# Fitting a minibinder to the HTH OST-type domain of Tudor domain-containing protein 7

A site that mixes small nonpolar side chains with charged and polar ones poses a chemical problem: a binder must cover the former without stripping water from the latter and leaving them unpaired. The HTH OST-type domain of Xenopus laevis Tudor domain-containing protein 7 presented such a surface to an 80-residue helical minibinder.

Target sequence: MLRAVLQANKNGVPLHKLQAEYKSVTGEPIPFKDMGFPALDAYLKSIPSVVRIEVSRVGEVTCYAVACK

Starting binder: MSPEAAAALRRRIERDRRNFSRRIERKARSGSASPRRIRKARILLNLFLKVGGKYLRDDDDAEEAFAVLDDFADEFDEIL

Structure prediction before any mutation:
Amino acid sequence: MLRAVLQANKNGVPLHKLQAEYKSVTGEPIPFKDMGFPALDAYLKSIPSVVRIEVSRVGEVTCYAVACK
Amino acid sequence: MSPEAAAALRRRIERDRRNFSRRIERKARSGSASPRRIRKARILLNLFLKVGGKYLRDDDDAEEAFAVLDDFADEFDEIL
Repeated sequence: MLRAVLQANKNGVPLHKLQAEYKSVTGEPIPFKDMGFPALDAYLKSIPSVVRIEVSRVGEVTCYAVACK
Repeated sequence: MSPEAAAALRRRIERDRRNFSRRIERKARSGSASPRRIRKARILLNLFLKVGGKYLRDDDDAEEAFAVLDDFADEFDEIL
């Protein structure tokens, strides 16, 4: 589901808005605690095949879908 | 993308929309998938249509579009 949400937002989703966007689409939060992670960013870093994280020059963090192929 | 690739992409999207919708309804009627799984599958179908439509509108890379639609099909198979 996270890949699909990010693919629908091809220009990226700011990390601070990712839970709101995911919940708006799916009706539930990203379940990082249920996956055994203490924080959302730790979970996202564990799945580099799904999500790519970029940090801008001013420190803004944006999430993008990783192309499966 | 070429007009031929755009036509092929449009046909793939329409075919997949019908197939996914039919599978969702069959699982819902039979009760073989939980209401939560059915809701997720319907959300995934809506995202599939949005993403496919965007590739067509943006006149984007057709090979990338097909690869993305294949990812959606795989996720449908996992949910259903």

A script chose the swaps and applied them to the working design, meaning the best design up to that point. All structures and binding outcomes described here were computed, and none was measured. Residues belong to the binder unless identified as the target's.

## Helix 2 and the target's V25–E28 stretch

Design 1, K40L/I43A/E64H/A67V, was predicted to be helpful and became the working design. In helix 2, K40 had formed a salt bridge with target E28, whereas L40 lay against target M1 and T26. A43 kept only target V25 among the isoleucine's partners. In helix 3, V67 gained a contact with target C68, while position 64 remained marginal. L47, K54 and Y55 also reached target V5, A8 and K10, respectively. Redistributing nonpolar bulk may have seated helix 2 better, although no single swap could be credited.

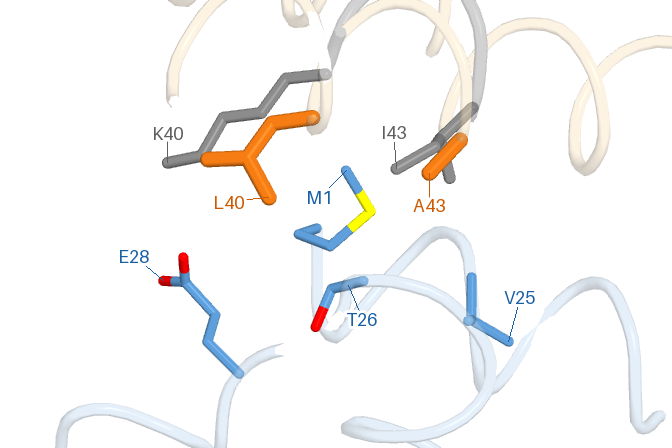
I43A and K40L are shown with target M1, V25, T26 and E28, with old side chains in gray, new ones in orange and target residues in blue. These views use one predicted model apiece and draw its polar contacts as dashes; the description keeps to bonds found in a majority of the models.

In design 2, R39Y was expected to hurt and was discarded. R39, in helix 2, had made a hydrogen bond to the backbone of target T26 and a salt bridge with target E28. Tyrosine bonded to the backbone of target V25 and rested on target T26, but offered no positive charge. That may explain the cost, though the salt bridge between D60 and target K10 also disappeared.

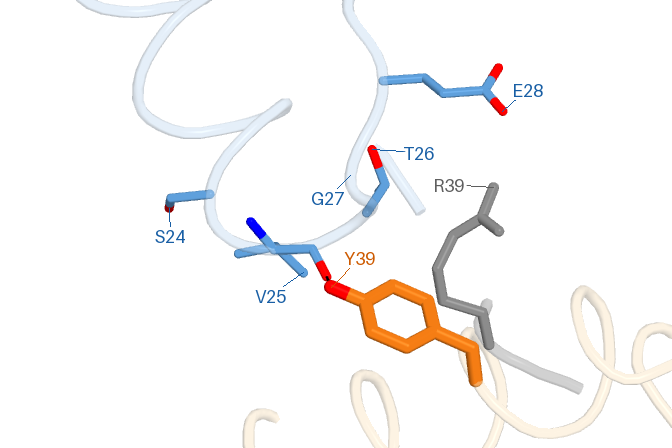
R39Y is shown beside target V25, T26 and E28.

## The edges at target R3 and K10

Design 3 combined E4R/S21A/V51A/D71F, which was predicted to make little difference and was not retained. Positions 4 and 21, in helix 1, had no steady target contact. In helix 2, A51 kept target A8 but lost target Q7. In helix 3, F71 extended beyond the aspartate's partner, target R3, to target A67 and K69. Gains and losses may have cancelled.

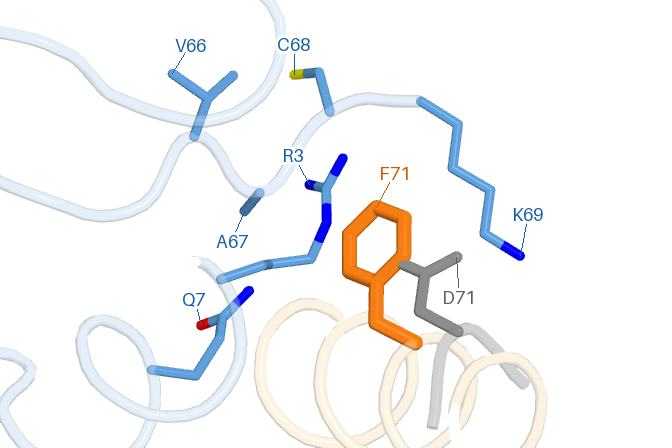
D71F is shown with target R3, Q7 and V66 through K69.

For design 4, K54S/I79L was expected to help slightly, and both swaps were carried forward. In helix 2, the lysine's hydrogen bond to the backbone of target A8 gave way to one between serine and target K10. Near the binder's C-terminus, position 79 lost its faint contact with target M1. A small neutral residue may be a better neighbor for the target's lysine, but the swaps were not separated.

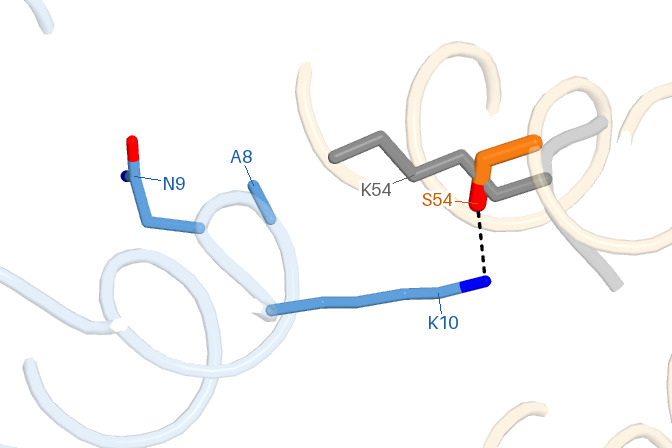
K54S is shown next to target A8, N9 and K10.

S54W/D71E, in design 5, was predicted to be slightly harmful and was set aside. Tryptophan replaced the serine's hydrogen bond with packing against target A8 and K10, while K50 and Y55 lost their packing on those residues. E71 formed a salt bridge with target R3 and touched target C68. The large ring may have displaced its neighbors, and the new charge pair did not yield a net gain.

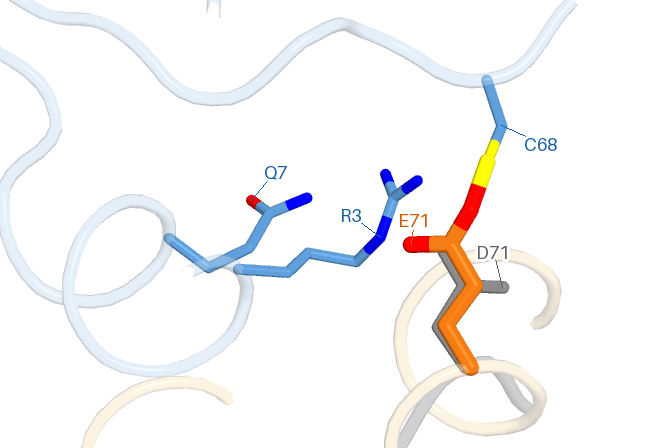
D71E is shown with target R3, Q7 and C68.

## Helix 3 and the target's two ends

Design 6 introduced V51A/A62P/D71F/A73P, a set that was expected to help and became the working design. F71 spread across target R3, Q7, A67 and K69. As in design 3, A51 gave up target Q7, L47 reached target A8, and K50 hydrogen-bonded to target N9. S54 now packed against target K10 instead of bonding to it. Neither proline in helix 3 made steady target contact. Proline restricts the backbone and may have adjusted the helix, but this design also differed from design 3 at positions 4, 21, 54 and 79.

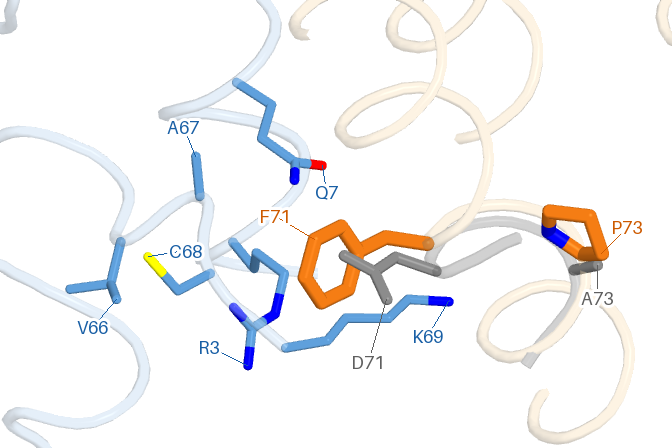
D71F and A73P are shown with target R3, Q7 and V66 through K69.

The E75W swap of design 7 was predicted to be harmful and was dropped. E75, in helix 3, had only grazed target M1, R3 and A4. Tryptophan settled on target R3, A4 and Q7, but F71 lost target R3 and A67, and L40 lost target M1. The two aromatic rings probably competed for the same surface.

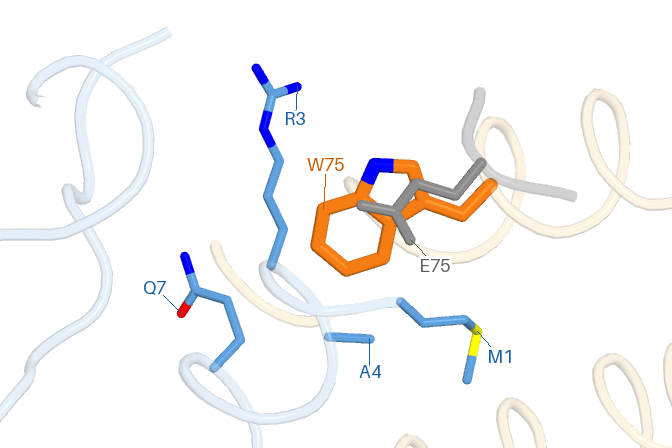
E75W is shown beside target M1, R3, A4 and Q7.

Design 8 restored starting residues through A51V/H64E/F71D/P73A; this was expected to hurt, and the working design stood. V51 regained target Q7 and E64 touched target C68, but D71 merely brushed target R3 where the ring had made broad contact. The contacts of L47 with target A8 and K50 with target N9 were also lost, leaving several possible causes.

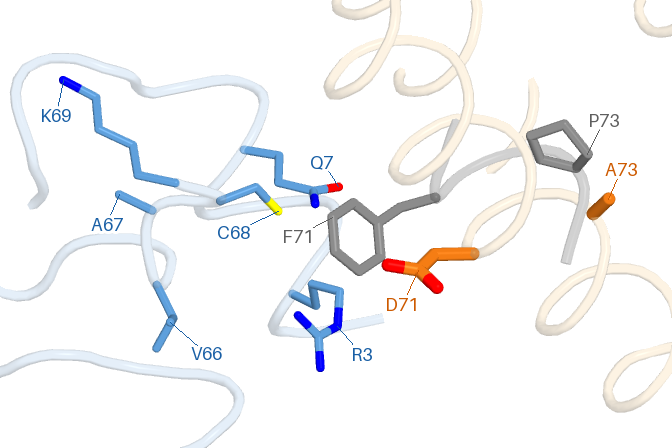
F71D and P73A are shown with target R3, Q7 and V66 through K69.

Design 9 carried F71D alone, which was predicted to be harmful and was not kept. Aspartate stayed against target R3 and hydrogen-bonded to target Q7, but no longer reached target A67 or K69. This isolated a contribution from phenylalanine in this background. An acid might seem the natural partner for a basic patch, but arginine and lysine also have long hydrocarbon segments, which a ring plausibly covered better.

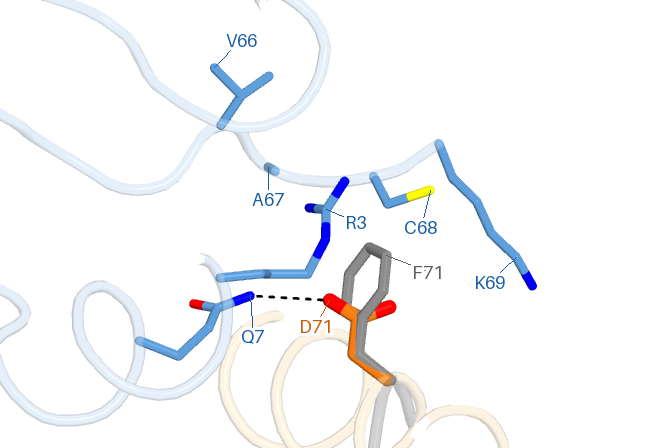
F71D is shown among target R3, Q7, A67 and K69.

In design 10, E14D/A51V/H64E/F71D was expected to hurt and was rejected. Neither D14, in helix 1, nor E64 had a steady target contact, and D71 offered only a hydrogen bond to target Q7. With valine back at 51, L47 again lost target A8 and K50 lost target N9. Keeping P73 was thus not enough to offset these swaps.

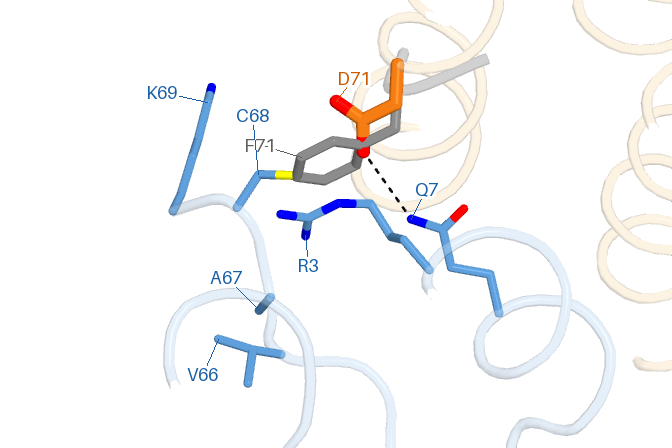
F71D is shown with target R3, Q7 and V66 through K69.

Design 11, A43I/H64A/V68A/F71D, was predicted to be very harmful and was discarded. I43 still touched target V25, but R39 lost its salt bridge with target E28 and L40 left target T26. A64 had no steady contact, and A68 scarcely reached target Q7, on which valine had rested. D71 made hydrogen bonds to target Q7 and the backbone of target C68 without rescuing the design. The penalty exceeded that of F71D alone, suggesting an added cost from the other swaps, perhaps more bulk at 43 or less at 68.

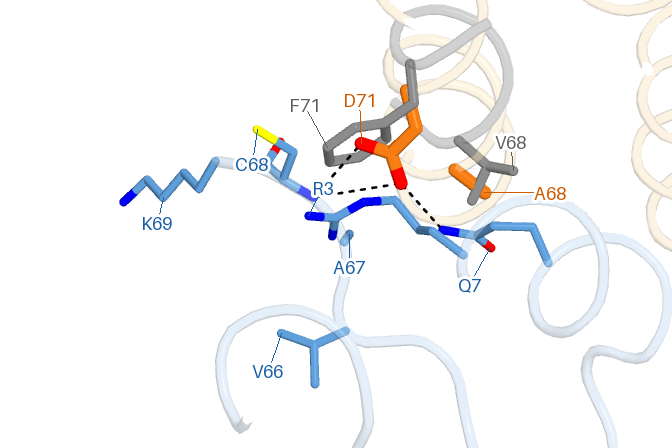
F71D and V68A are shown near target R3, Q7 and V66 through K69.

## Along helix 2

F48M, in design 12, was expected to help and entered the working design. Neither residue at this helix 2 position made steady contact with the target. Elsewhere, A51 gained target Q7 as F71 lost it, and R57 came close to the like charge of target K10. These contacts did not explain the gain; altered packing within the binder was one possibility.

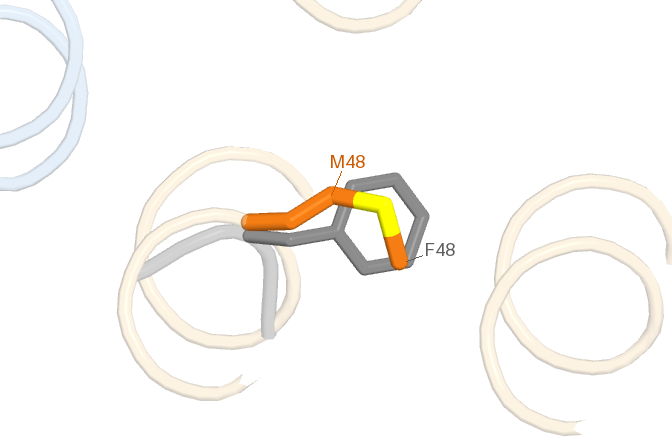
F48M is shown with no target residue close enough to be drawn.

Design 13 made the swap K50I, predicted to be harmless but of no clear benefit, so lysine stayed. Isoleucine preserved the packing on target A8 but could not hydrogen-bond to target N9. H64 gained contacts with target K69, while R39 lost its bonds to target T26 and E28 and A43 left target V25. The lost interactions were apparently either dispensable here or compensated.

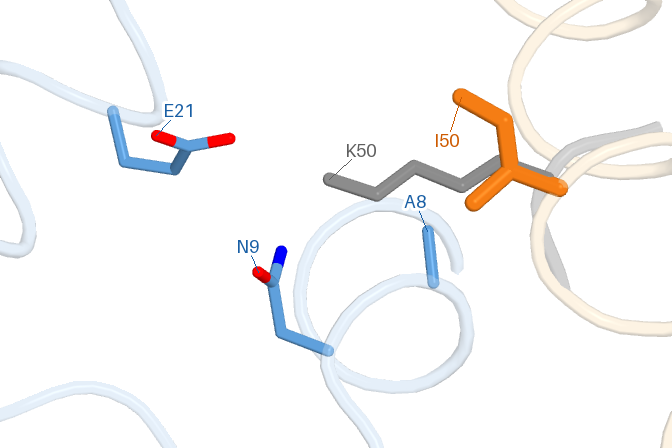
K50I is shown with target A8, N9 and E21.

In design 14, R39N was expected to hurt and was not adopted. The shorter, neutral asparagine kept neither of arginine's bonds to target T26 and E28, although R36 took over the backbone hydrogen bond. L40, A43 and A51 also lost target M1, V25 and A8, respectively. Together with R39Y, this suggested a preference for a long cationic side chain, though design 13 cautioned against crediting the salt bridge alone.

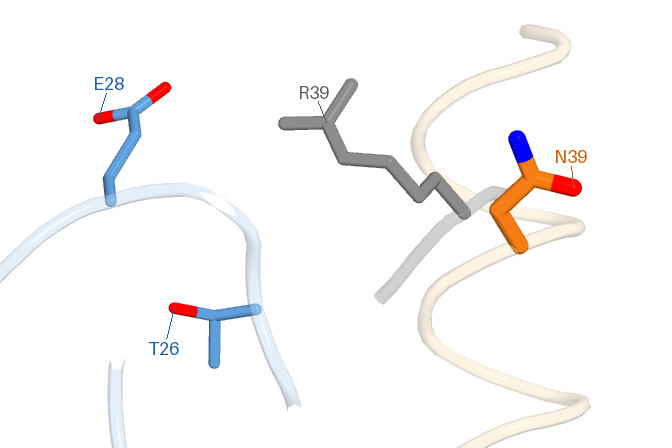
R39N is shown beside target T26 and E28.

## The patch around target A4 and the scaffold behind it

Design 15, A43I/A51F/V68L/F72Q, was predicted to be severely harmful and was rejected. In the working design, A43 had met target V25, A51 target Q7 and A8, V68 target Q7, and F72 target A4. The variant could not be placed reliably on the target, so its contacts were unknown. Enlarging three side chains while removing an aromatic one may have spoiled a close fit.

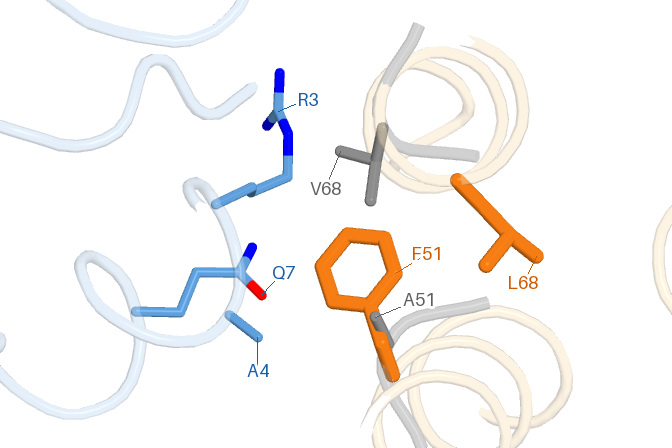
A51F and V68L are shown with target R3, A4 and Q7, with the old binder laid onto the new pose.

L47V/V68S/F71S/L79V, in design 16, was expected to hurt greatly and was also dropped. L47 had spanned target A4, V5, A8 and V25, whereas the shorter valine reached only target A4. Both serines in helix 3 hydrogen-bonded to target Q7 in place of the earlier packing, and V79 lost a faint contact with target M1. Reduced nonpolar coverage was a likely cause, although the share due to each swap was unresolved.

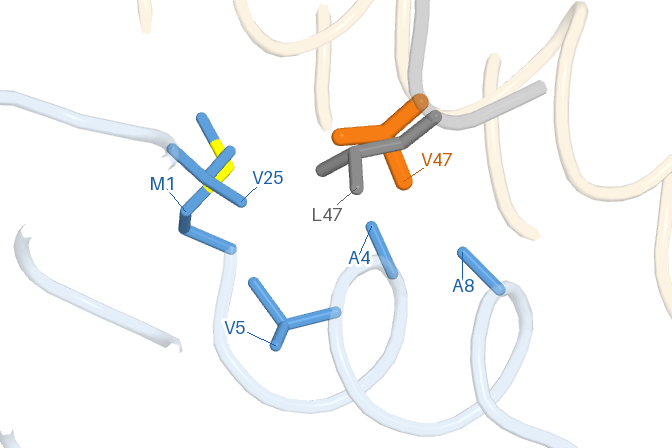
L47V is shown among target M1, A4, V5, A8 and V25.

Design 17 combined E4R/E14D/F20N/P73A, which was predicted to be highly harmful and left the working design unchanged. None of these positions in helices 1 and 3 had steady target contact before or after. Nevertheless, L40, K50 and A51 lost packing on target M1, A8 and Q7, respectively, while new contacts included a salt bridge from K50 to target E21. The effect was presumably indirect, perhaps through loss of internal packing by F20 or of the backbone restraint from P73.

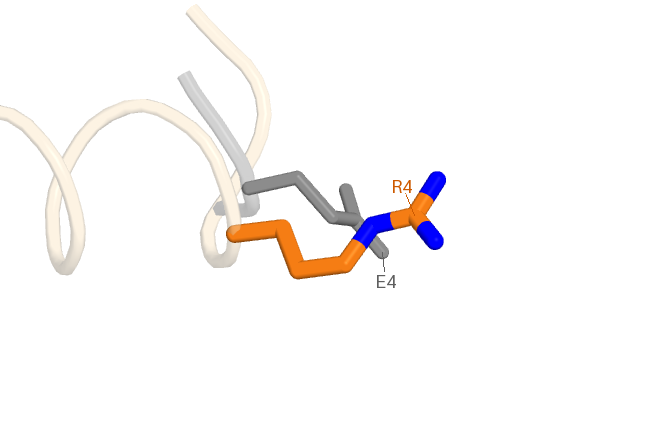
E4R is shown with no target residue near enough to be drawn.

## The whole interface

Design 12 was the best overall and was predicted to be far better than the start. It carried K40L/I43A/F48M/V51A/K54S/A62P/E64H/A67V/D71F/A73P/I79L.

Final binder: MSPEAAAALRRRIERDRRNFSRRIERKARSGSASPRRIRLARALLNLMLKAGGSYLRDDDDPEHAFVVLDFFPDEFDELL

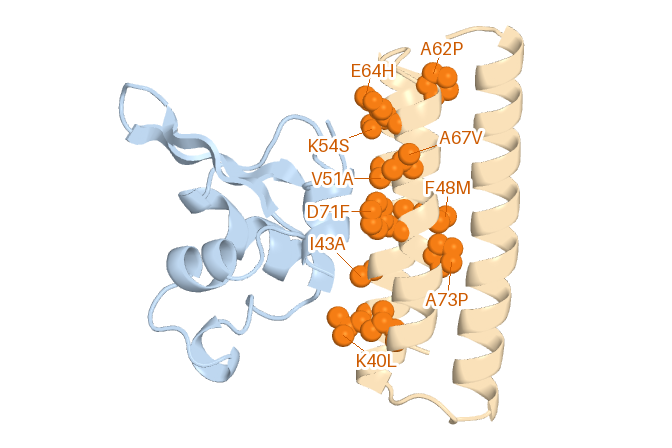
The whole final complex is shown with the target in pale blue, the binder in pale orange and side chains that differ from the start as orange spheres.

The predictions favored a nonpolar face on helix 2, with L40 and L44 on target M1 and L47 spanning target A4, V5, A8 and V25. Small alanines at 43 and 51 accompanied the improvements, although neither was tested alone. Helix 3 supplied V68 against target Q7, F72 against target A4 and F71 against target R3, where the ring was preferred to aspartate.

Around this center, the favored design placed R36 and R39 against target E28, with arginine preferred to tyrosine or asparagine at 39. Target K10 was met by the acidic D58 and D60, a small S54 and Y55, while E75 bonded to the backbone of target M1. Position 50 accepted lysine or isoleucine, and methionine was preferred to phenylalanine at 48 despite having no steady target contact.

The predictions disfavored tryptophan at 75 and, with less certainty about the individual swaps, combinations that enlarged 43 and 51, shortened 47 and 68, traded helix 3 packing for polar side chains, or altered supporting residues such as F20 and P73.